Designing a nanobody against bacterial 8-oxo-dGTP diphosphatase

A glutamate stands out at this site on bacterial 8-oxo-dGTP diphosphatase, its charged side chain projecting from a helix among valines, an alanine and a leucine.

Target sequence: MIHVSAAIIKKETGEILICQRGAGGVCEYLWEFPGGKLEPGETSEECLLRECREELGIEIMVQELFAQTTYAYPEITIAFSFFRAKLIQGEPKAEVHESIKWVLPVELKFYEFCPADVAVVERLLVNQ

Starting nanobody: EVQLVESGGGLVQAGGSLRLSCVASGITSKLKWAAWYRQPPGNERDWVATIWNDALLYADSVKGRFTVSRDNAKNTLYLQMNSLEPEDTATYYCWDVLTLIWGQGTLVTVSS

Co-folded model of the target and the binder:
């Protein structure tokens, strides 16, 4: 089983960062929360800090665990941990993503997300 | 006016089955993104199952026992609940995600 951490990154406006996957692979052109696979010996927080620096060029403060999901792809099951986070420094850049956007929580419903992220999006919308 | 009305709740013994219905009127989204949530007594509202376009998603606690489905001709969302346990006791709500409209809920009580 692979472990992935993802971050629900909020800036002072209340907007949340979402990222669009590029061509090829699973969930092509669908939206997701940024993150990645844990490396050996890495905590979820360490993973998120590393992934956000590498993929987006930003510094975040990782907060509490918001949700955990498991999604079964044909050959592999992935365990996801979604953490709330705040943007501390930097402007995110689409270095590895097709697109990135800051959106208000209520706007999330207008984007097509990877199946693993849909329940998290719903939970964010429940509080609206 | 948009409304969601749940029905089919009631008292059932453990191991039994119930089928919940949620009839939508005036919903322009056609229940393309709709969900079942439940609120156990004295607790927060928990996610149960979602239909998103053609995808069916389930909480781990109900996977294999519950089935969500939709009848577009009747504008109705269903939840088939099998192998019920006392822990499934809750008020069940349907939710149209695109309009953010909730139903009023239907109570399910599972006795041992």
């Amino acid at each position: 089983m692979i472990h992935v951490s993802a971050a629900i990154i909020k800036k002072e406006t209340g907007e949340i960062l979402i990222c669009q996957r590029g061509a090829g692979g699973v969930c092509e052109y669908l939206w997701e929360f940024p993150g990645g696979k844990l490396e050996p010996g890495e905590t979820s927080e360490e993973c998120l800090l590393r992934e956000c620096r590498e993929e987006l060029g930003i510094e975040i403060m990782v907060q509490e665990l918001f949700a955990q999901t498991t999604y079964a792809y044909p050959e592999i099951t992935i365990a996801f941990s979604f953490f709330r986070a705040k943007l501390i420094q930097g402007e995110p850049k689409a270095e590895v993503h097709e697109s990135i956007k800051w959106v208000l929580p209520v706007e999330l419903k207008f984007y097509e997300f990877c199946p693993a992220d849909v329940a998290v999006v719903e939970r964010l919308l429940v509080n609206q | 006016e948009v409304q969601l009305v749940e029905s089919g709740g009631g008292l059932v013994q453990a191991g039994g089955s119930l089928r919940l219905s949620c009839v939508a009127s005036g919903i322009t989204s056609k229940l393309k993104w709709a969900a079942w949530y439940r609120q156990p007594p004295g607790n927060e509202r928990d996610w149960v199952a979602t239909i998103w376009n053609d995808a069916l998603l389930y909480a781990d606690s109900v996977k294999g026992r519950f089935t969500v489905s939709r009848d577009n001709a009747k504008n109705t969302l269903y939840l088939q609940m099998n192998s019920l346990e006392p822990e499934d006791t809750a008020t069940y709500y349907c939710w149209d995600v695109l309009t953010l409209i909730w139903g009023q809920g239907t109570l399910v009580t599972v006795s041992s």

Numbering runs sequentially along each chain, not by an antibody scheme. The glutamate is target Glu122, initially hydrogen-bonded to binder Trp33, Tyr37 and Thr50. All structures here are computed, and every verdict on binding is a prediction drawn from them, not a measurement. Each trial makes one or more swaps in the parent, the best nanobody so far.

Problem 1. How does Ala35→Lys + Leu100→Glu, in CDR1 and CDR3, compare with the start?

Solution. It scores far below and is dropped. Binder Ala35 grazes target Glu122, and Leu100 grazes target Val106, Lys109 and Leu125, but the variant cannot be placed reliably. The new charges may be costly to bury, though neither swap can be blamed alone.

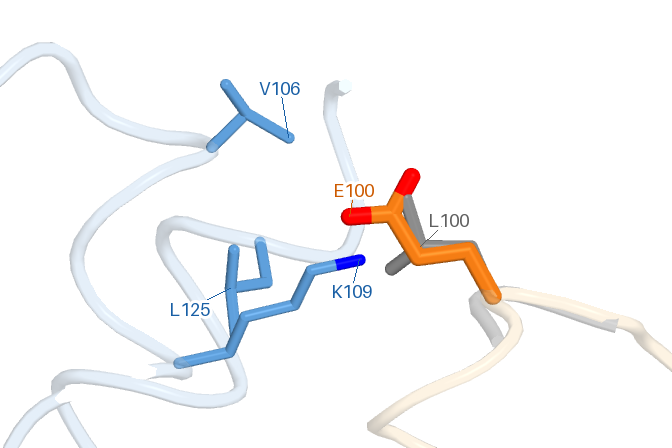
Leu100→Glu is laid onto the parent's pose, with the old side chain gray, the new one orange, and target Val106, Lys109 and Leu125 blue. Each close-up shows one of several predicted models, with close polar atoms joined by dashes; only those that persist from model to model count as bonds in the text.

Problem 2. What does Leu100→Met do in CDR3?

Solution. The variant is predicted to bind more tightly and becomes the parent. Methionine rests against target Lys109 and Leu125, which leucine only brushes. Its flexible, unbranched chain probably reaches their nonpolar surfaces more easily.

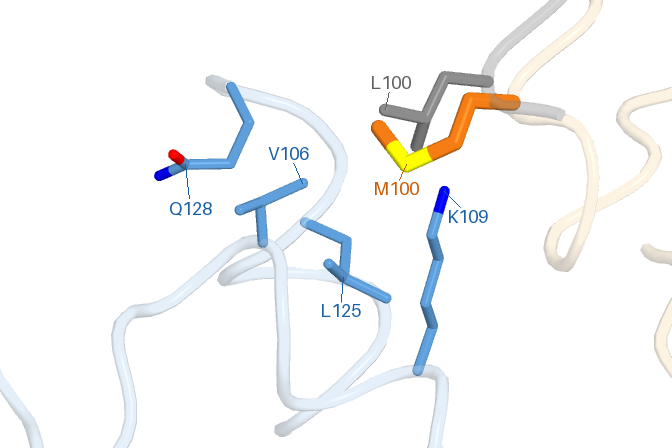
Leu100→Met is shown with target Val106, Lys109, Leu125 and Gln128.

Problem 3. What follows from Trp52→Leu + Leu98→Met, in CDR2 and CDR3?

Solution. The pair scores far below the parent and is discarded. Binder Trp52 lies against target Glu112 and Val118, while Leu98 makes a backbone hydrogen bond to target Lys109. The variant has no dependable pose, and this trial cannot separate the swaps.

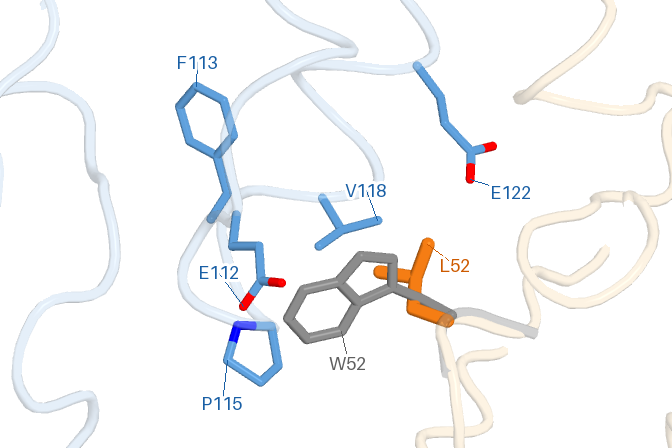
Trp52→Leu is laid onto the parent's pose near target Glu112, Phe113 and Val118.

Problem 4. How does Trp52→Leu fare alone?

Solution. It is predicted to bind far more weakly, again without a clear pose, so the parent stays. This swap is enough to account for the previous result. Leucine probably cannot span target Glu112 and Val118 as a broad aromatic ring does.

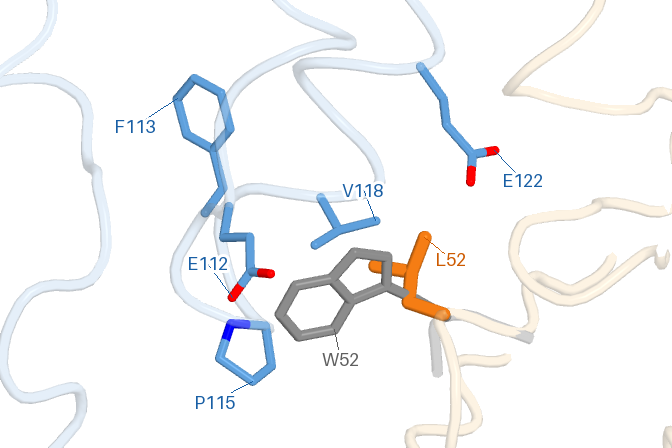
Trp52→Leu is overlaid on the parent's pose beside target Glu112, Pro115 and Val118.

Problem 5. What is the effect of Met100→Arg in CDR3?

Solution. Arginine scores far below methionine, which is kept. The parent's packing against target Lys109 and Leu125 gives way to an uncertain placement. A positive charge plausibly suits neither the lysine nor the nonpolar leucine.

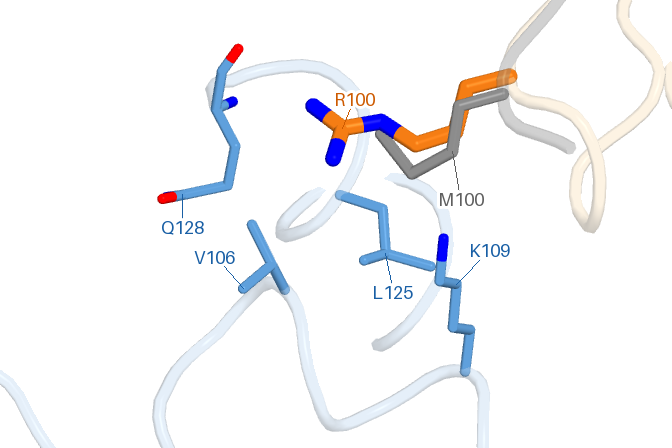
Met100→Arg appears with target Val106, Lys109, Leu125 and Gln128.

Problem 6. Where does Leu57→Ile + Trp95→Tyr, in CDR2 and CDR3, rank?

Solution. It scores far below the parent and is set aside. Binder Leu57 meets target Tyr71 and Val118, and Trp95 covers target Glu122, Leu125 and Val126. With the variant's pose unresolved, altered branching, the smaller ring or both could be responsible.

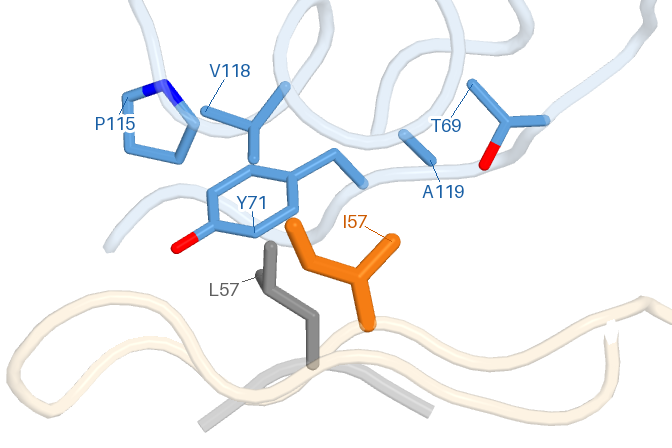
Leu57→Ile is drawn among target Tyr71, Pro115, Val118 and Ala119.

Problem 7. What happens with Thr99→Gly in CDR3?

Solution. It scores about level with the parent, which is retained. Neither residue keeps a lasting contact with the target, which probably explains why removing the side chain matters little.

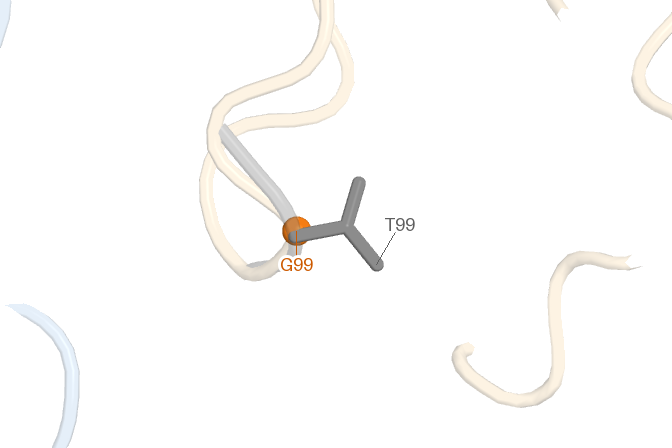
Thr99→Gly is shown with no target residue near enough to draw.

Problem 8. How does Val97→Ser, also in CDR3, compare?

Solution. The variant is predicted to bind more weakly, so valine stays. Valine leans on target Glu122, whereas serine only skims target Lys109. Binder Trp33 gains contact with target Leu125, but binder Trp47 and Leu57 lose target Ala119 and Tyr71, respectively. The smaller, polar side chain may leave the glutamate less snugly enclosed.

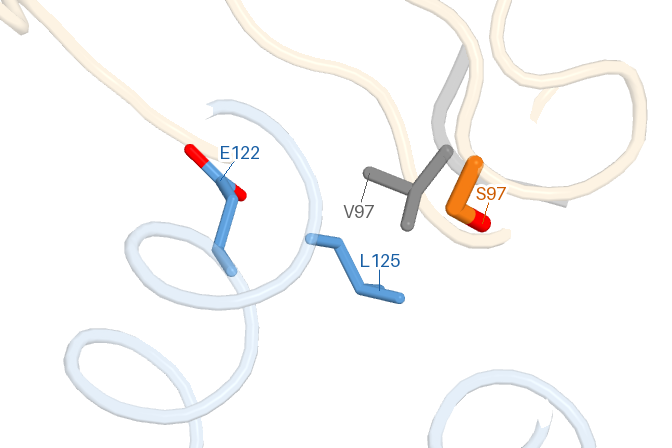
Val97→Ser is seen beside target Glu122 and Leu125.

Problem 9. What does Thr50→Asp do in CDR2?

Solution. It scores far below the parent and is not kept. Threonine both touches and hydrogen-bonds to target Glu122, while the variant finds no convincing pose. Aspartate likely fails because it replaces a hydrogen-bond donor with a negative charge beside another.

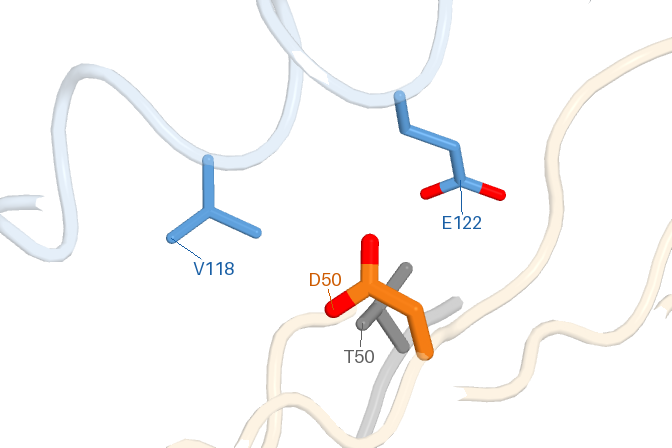
Thr50→Asp is shown with target Val118 and Glu122.

Problem 10. What comes of Trp33→Asn + Met100→Phe, in CDR1 and CDR3?

Solution. This design is predicted to bind far more weakly, and the parent stands. Binder Trp33 contacts target Lys109, Val118, Val121 and Glu122, hydrogen-bonding to the last, while Met100 meets target Lys109 and Leu125. Asparagine could hardly fill tryptophan's space, but the variant's pose is uncertain and phenylalanine may also contribute.

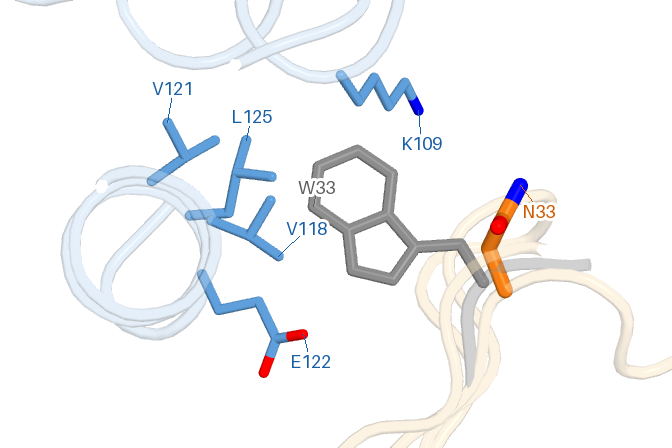
Trp33→Asn is laid onto the parent's pose among target Lys109, Val118, Val121 and Glu122.

Problem 11. How does Thr50→Asn fare in CDR2?

Solution. Asparagine scores far below threonine and is rejected, with no reliable pose. Since it is neutral, charge cannot be the whole story at this position. Threonine's hydroxyl probably meets target Glu122 at a distance and angle the amide cannot match.

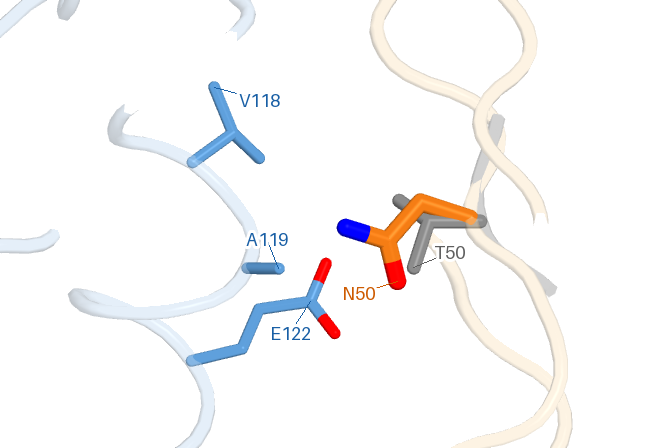
Thr50→Asn is overlaid on the parent's pose near target Val118, Ala119 and Glu122.

Problem 12. What follows from Ala55→Leu + Leu98→Met, in CDR2 and CDR3?

Solution. The pair scores above the parent, and both swaps carry forward. Binder Leu55 reaches target Pro115, where alanine has no stable contact. Binder Met98 keeps the backbone hydrogen bond to target Lys109 and adds packing against Lys109 and Phe110. These nonpolar contacts apparently outweigh binder Trp47 and Leu57 losing target Ala119 and Tyr71, though neither swap can be credited alone.

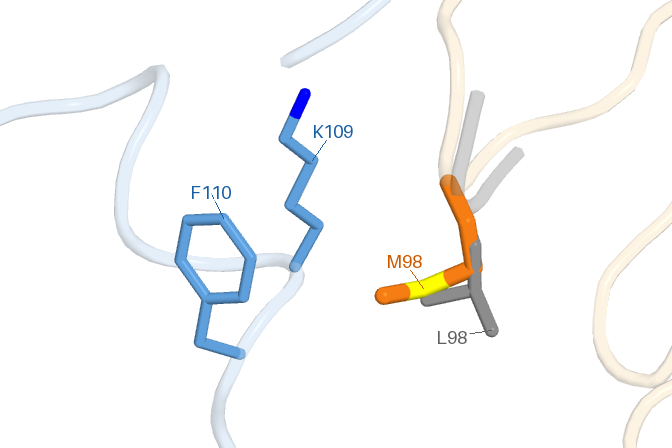
Leu98→Met appears beside target Lys109 and Phe110.

Problem 13. What is the effect of Trp33→Phe in CDR1?

Solution. It is predicted to bind far more weakly, so tryptophan remains. In this parent, Trp33 spreads across target Lys109, Val118, Val121, Glu122 and Leu125, whereas the variant has no settled placement. An aromatic ring alone seems insufficient without the indole's breadth or its NH donor.

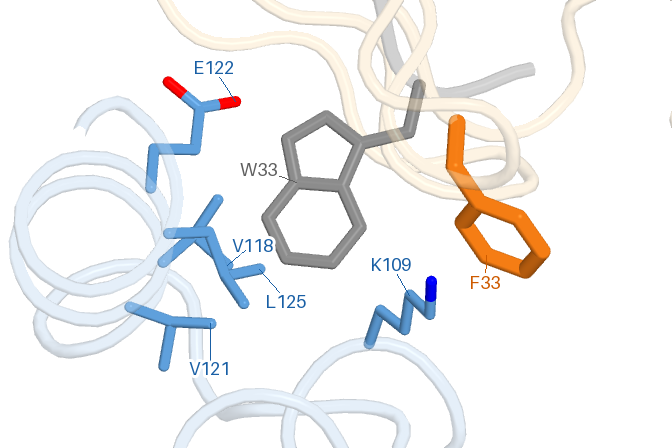
Trp33→Phe is drawn with target Lys109, Val118, Val121, Glu122 and Leu125.

Problem 14. Where does Leu55→Trp in CDR2 rank?

Solution. It scores below the parent, which keeps leucine. Tryptophan retains contact with target Pro115 and adds target Tyr71. Binder Trp47 also regains target Ala119, and binder Lys63 hydrogen-bonds to the backbone of target Thr70. These added contacts do not explain the decline.

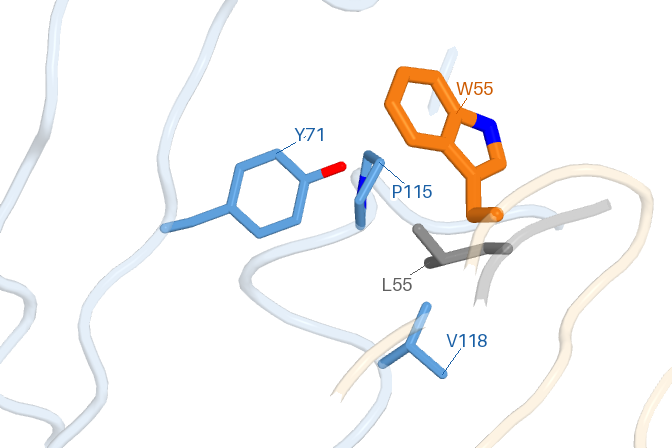
Leu55→Trp is shown near target Tyr71, Pro115 and Val118.

Problem 15. How does Trp52→Leu + Leu55→Phe, both in CDR2, compare?

Solution. It scores far below the parent and is dropped. The parent's contacts, from Trp52 to target Glu112 and Val118 and from Leu55 to target Pro115, give way to an unresolved pose. Trial 4 makes Leu52 the likely cause, leaving phenylalanine's effect unknown.

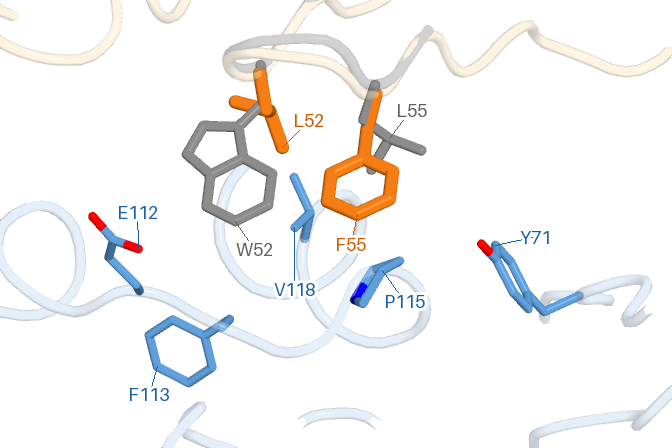
Trp52→Leu + Leu55→Phe is laid onto the parent's pose by target Tyr71, Glu112, Pro115 and Val118.

Problem 16. What happens with Thr50→Val in CDR2?

Solution. The variant is predicted to bind far more weakly and lacks a trustworthy pose, so threonine stays. Valine has nearly the same shape but no hydroxyl to offer target Glu122. Together with aspartate and asparagine, this suggests a need for a compact, precisely placed donor.

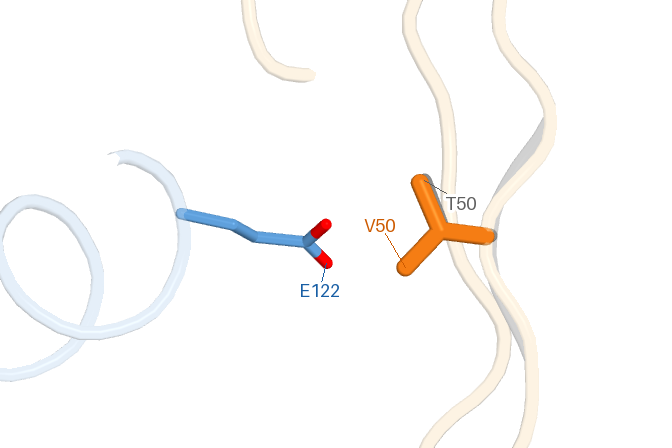
Thr50→Val is overlaid on the parent's pose beside target Glu122.

Problem 17. What does Trp52→Tyr do in CDR2?

Solution. It is predicted to bind far more tightly and becomes the parent. Tyrosine keeps the packing against target Val118, hydrogen-bonds to target Glu112 where tryptophan only rests against it, and bonds to the backbone of target Phe113. Binder Trp47 also gains a hydrogen bond to target Glu122. The phenol seems to preserve the flat surface leucine lacks while adding a well-placed hydroxyl.

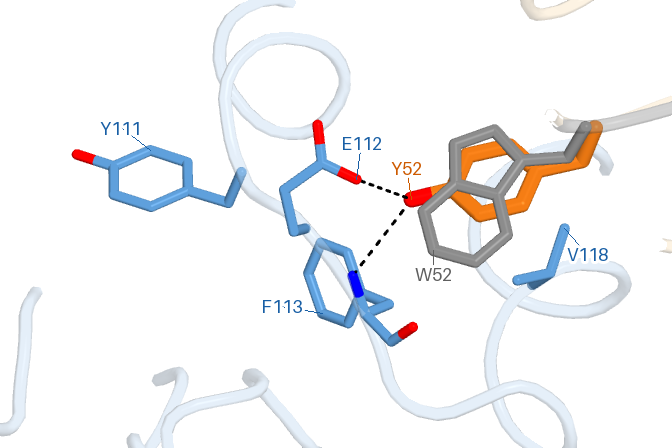
Trp52→Tyr is shown with target Tyr111, Glu112, Phe113 and Val118.

The best design overall carries Trp52→Tyr + Ala55→Leu + Leu98→Met + Leu100→Met. It scores far above the start, and its interface is modelled with confidence.

Final nanobody: EVQLVESGGGLVQAGGSLRLSCVASGITSKLKWAAWYRQPPGNERDWVATIYNDLLLYADSVKGRFTVSRDNAKNTLYLQMNSLEPEDTATYYCWDVMTMIWGQGTLVTVSS

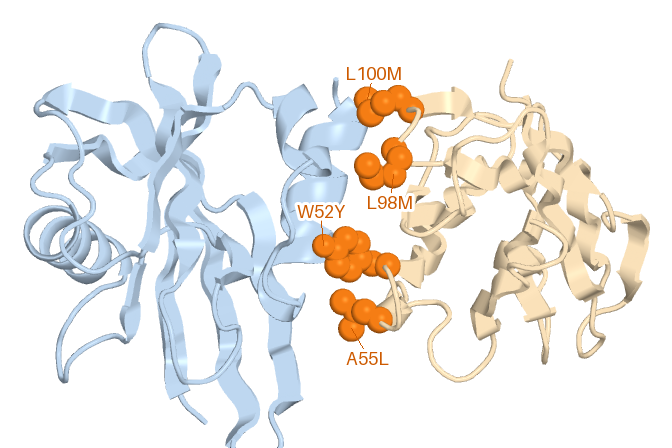
The whole final complex shows the target in pale blue and the binder in pale orange, with side chains that differ from the start as orange spheres.

The predictions favor a binder that surrounds target Glu122 with hydrogen-bond donors, here Trp33, Tyr37, Trp47 and Thr50, and covers the nonpolar helix surface around it with Trp33, Leu57, Trp95 and Trp102. At the neighboring target loop they favor an aromatic ring with a hydroxyl, binder Tyr52, while binder Lys32 forms a salt bridge with target Glu112.

Around this core, they favor medium-sized nonpolar side chains on the binder: Leu55 and Met98, adopted together, along with Val97 and Met100, although those two are not among the final model's main contacts. They disfavor shrinking Trp33, replacing Thr50 even with a similar shape, and placing leucine at 52, tryptophan at 55, serine at 97 or arginine at 100.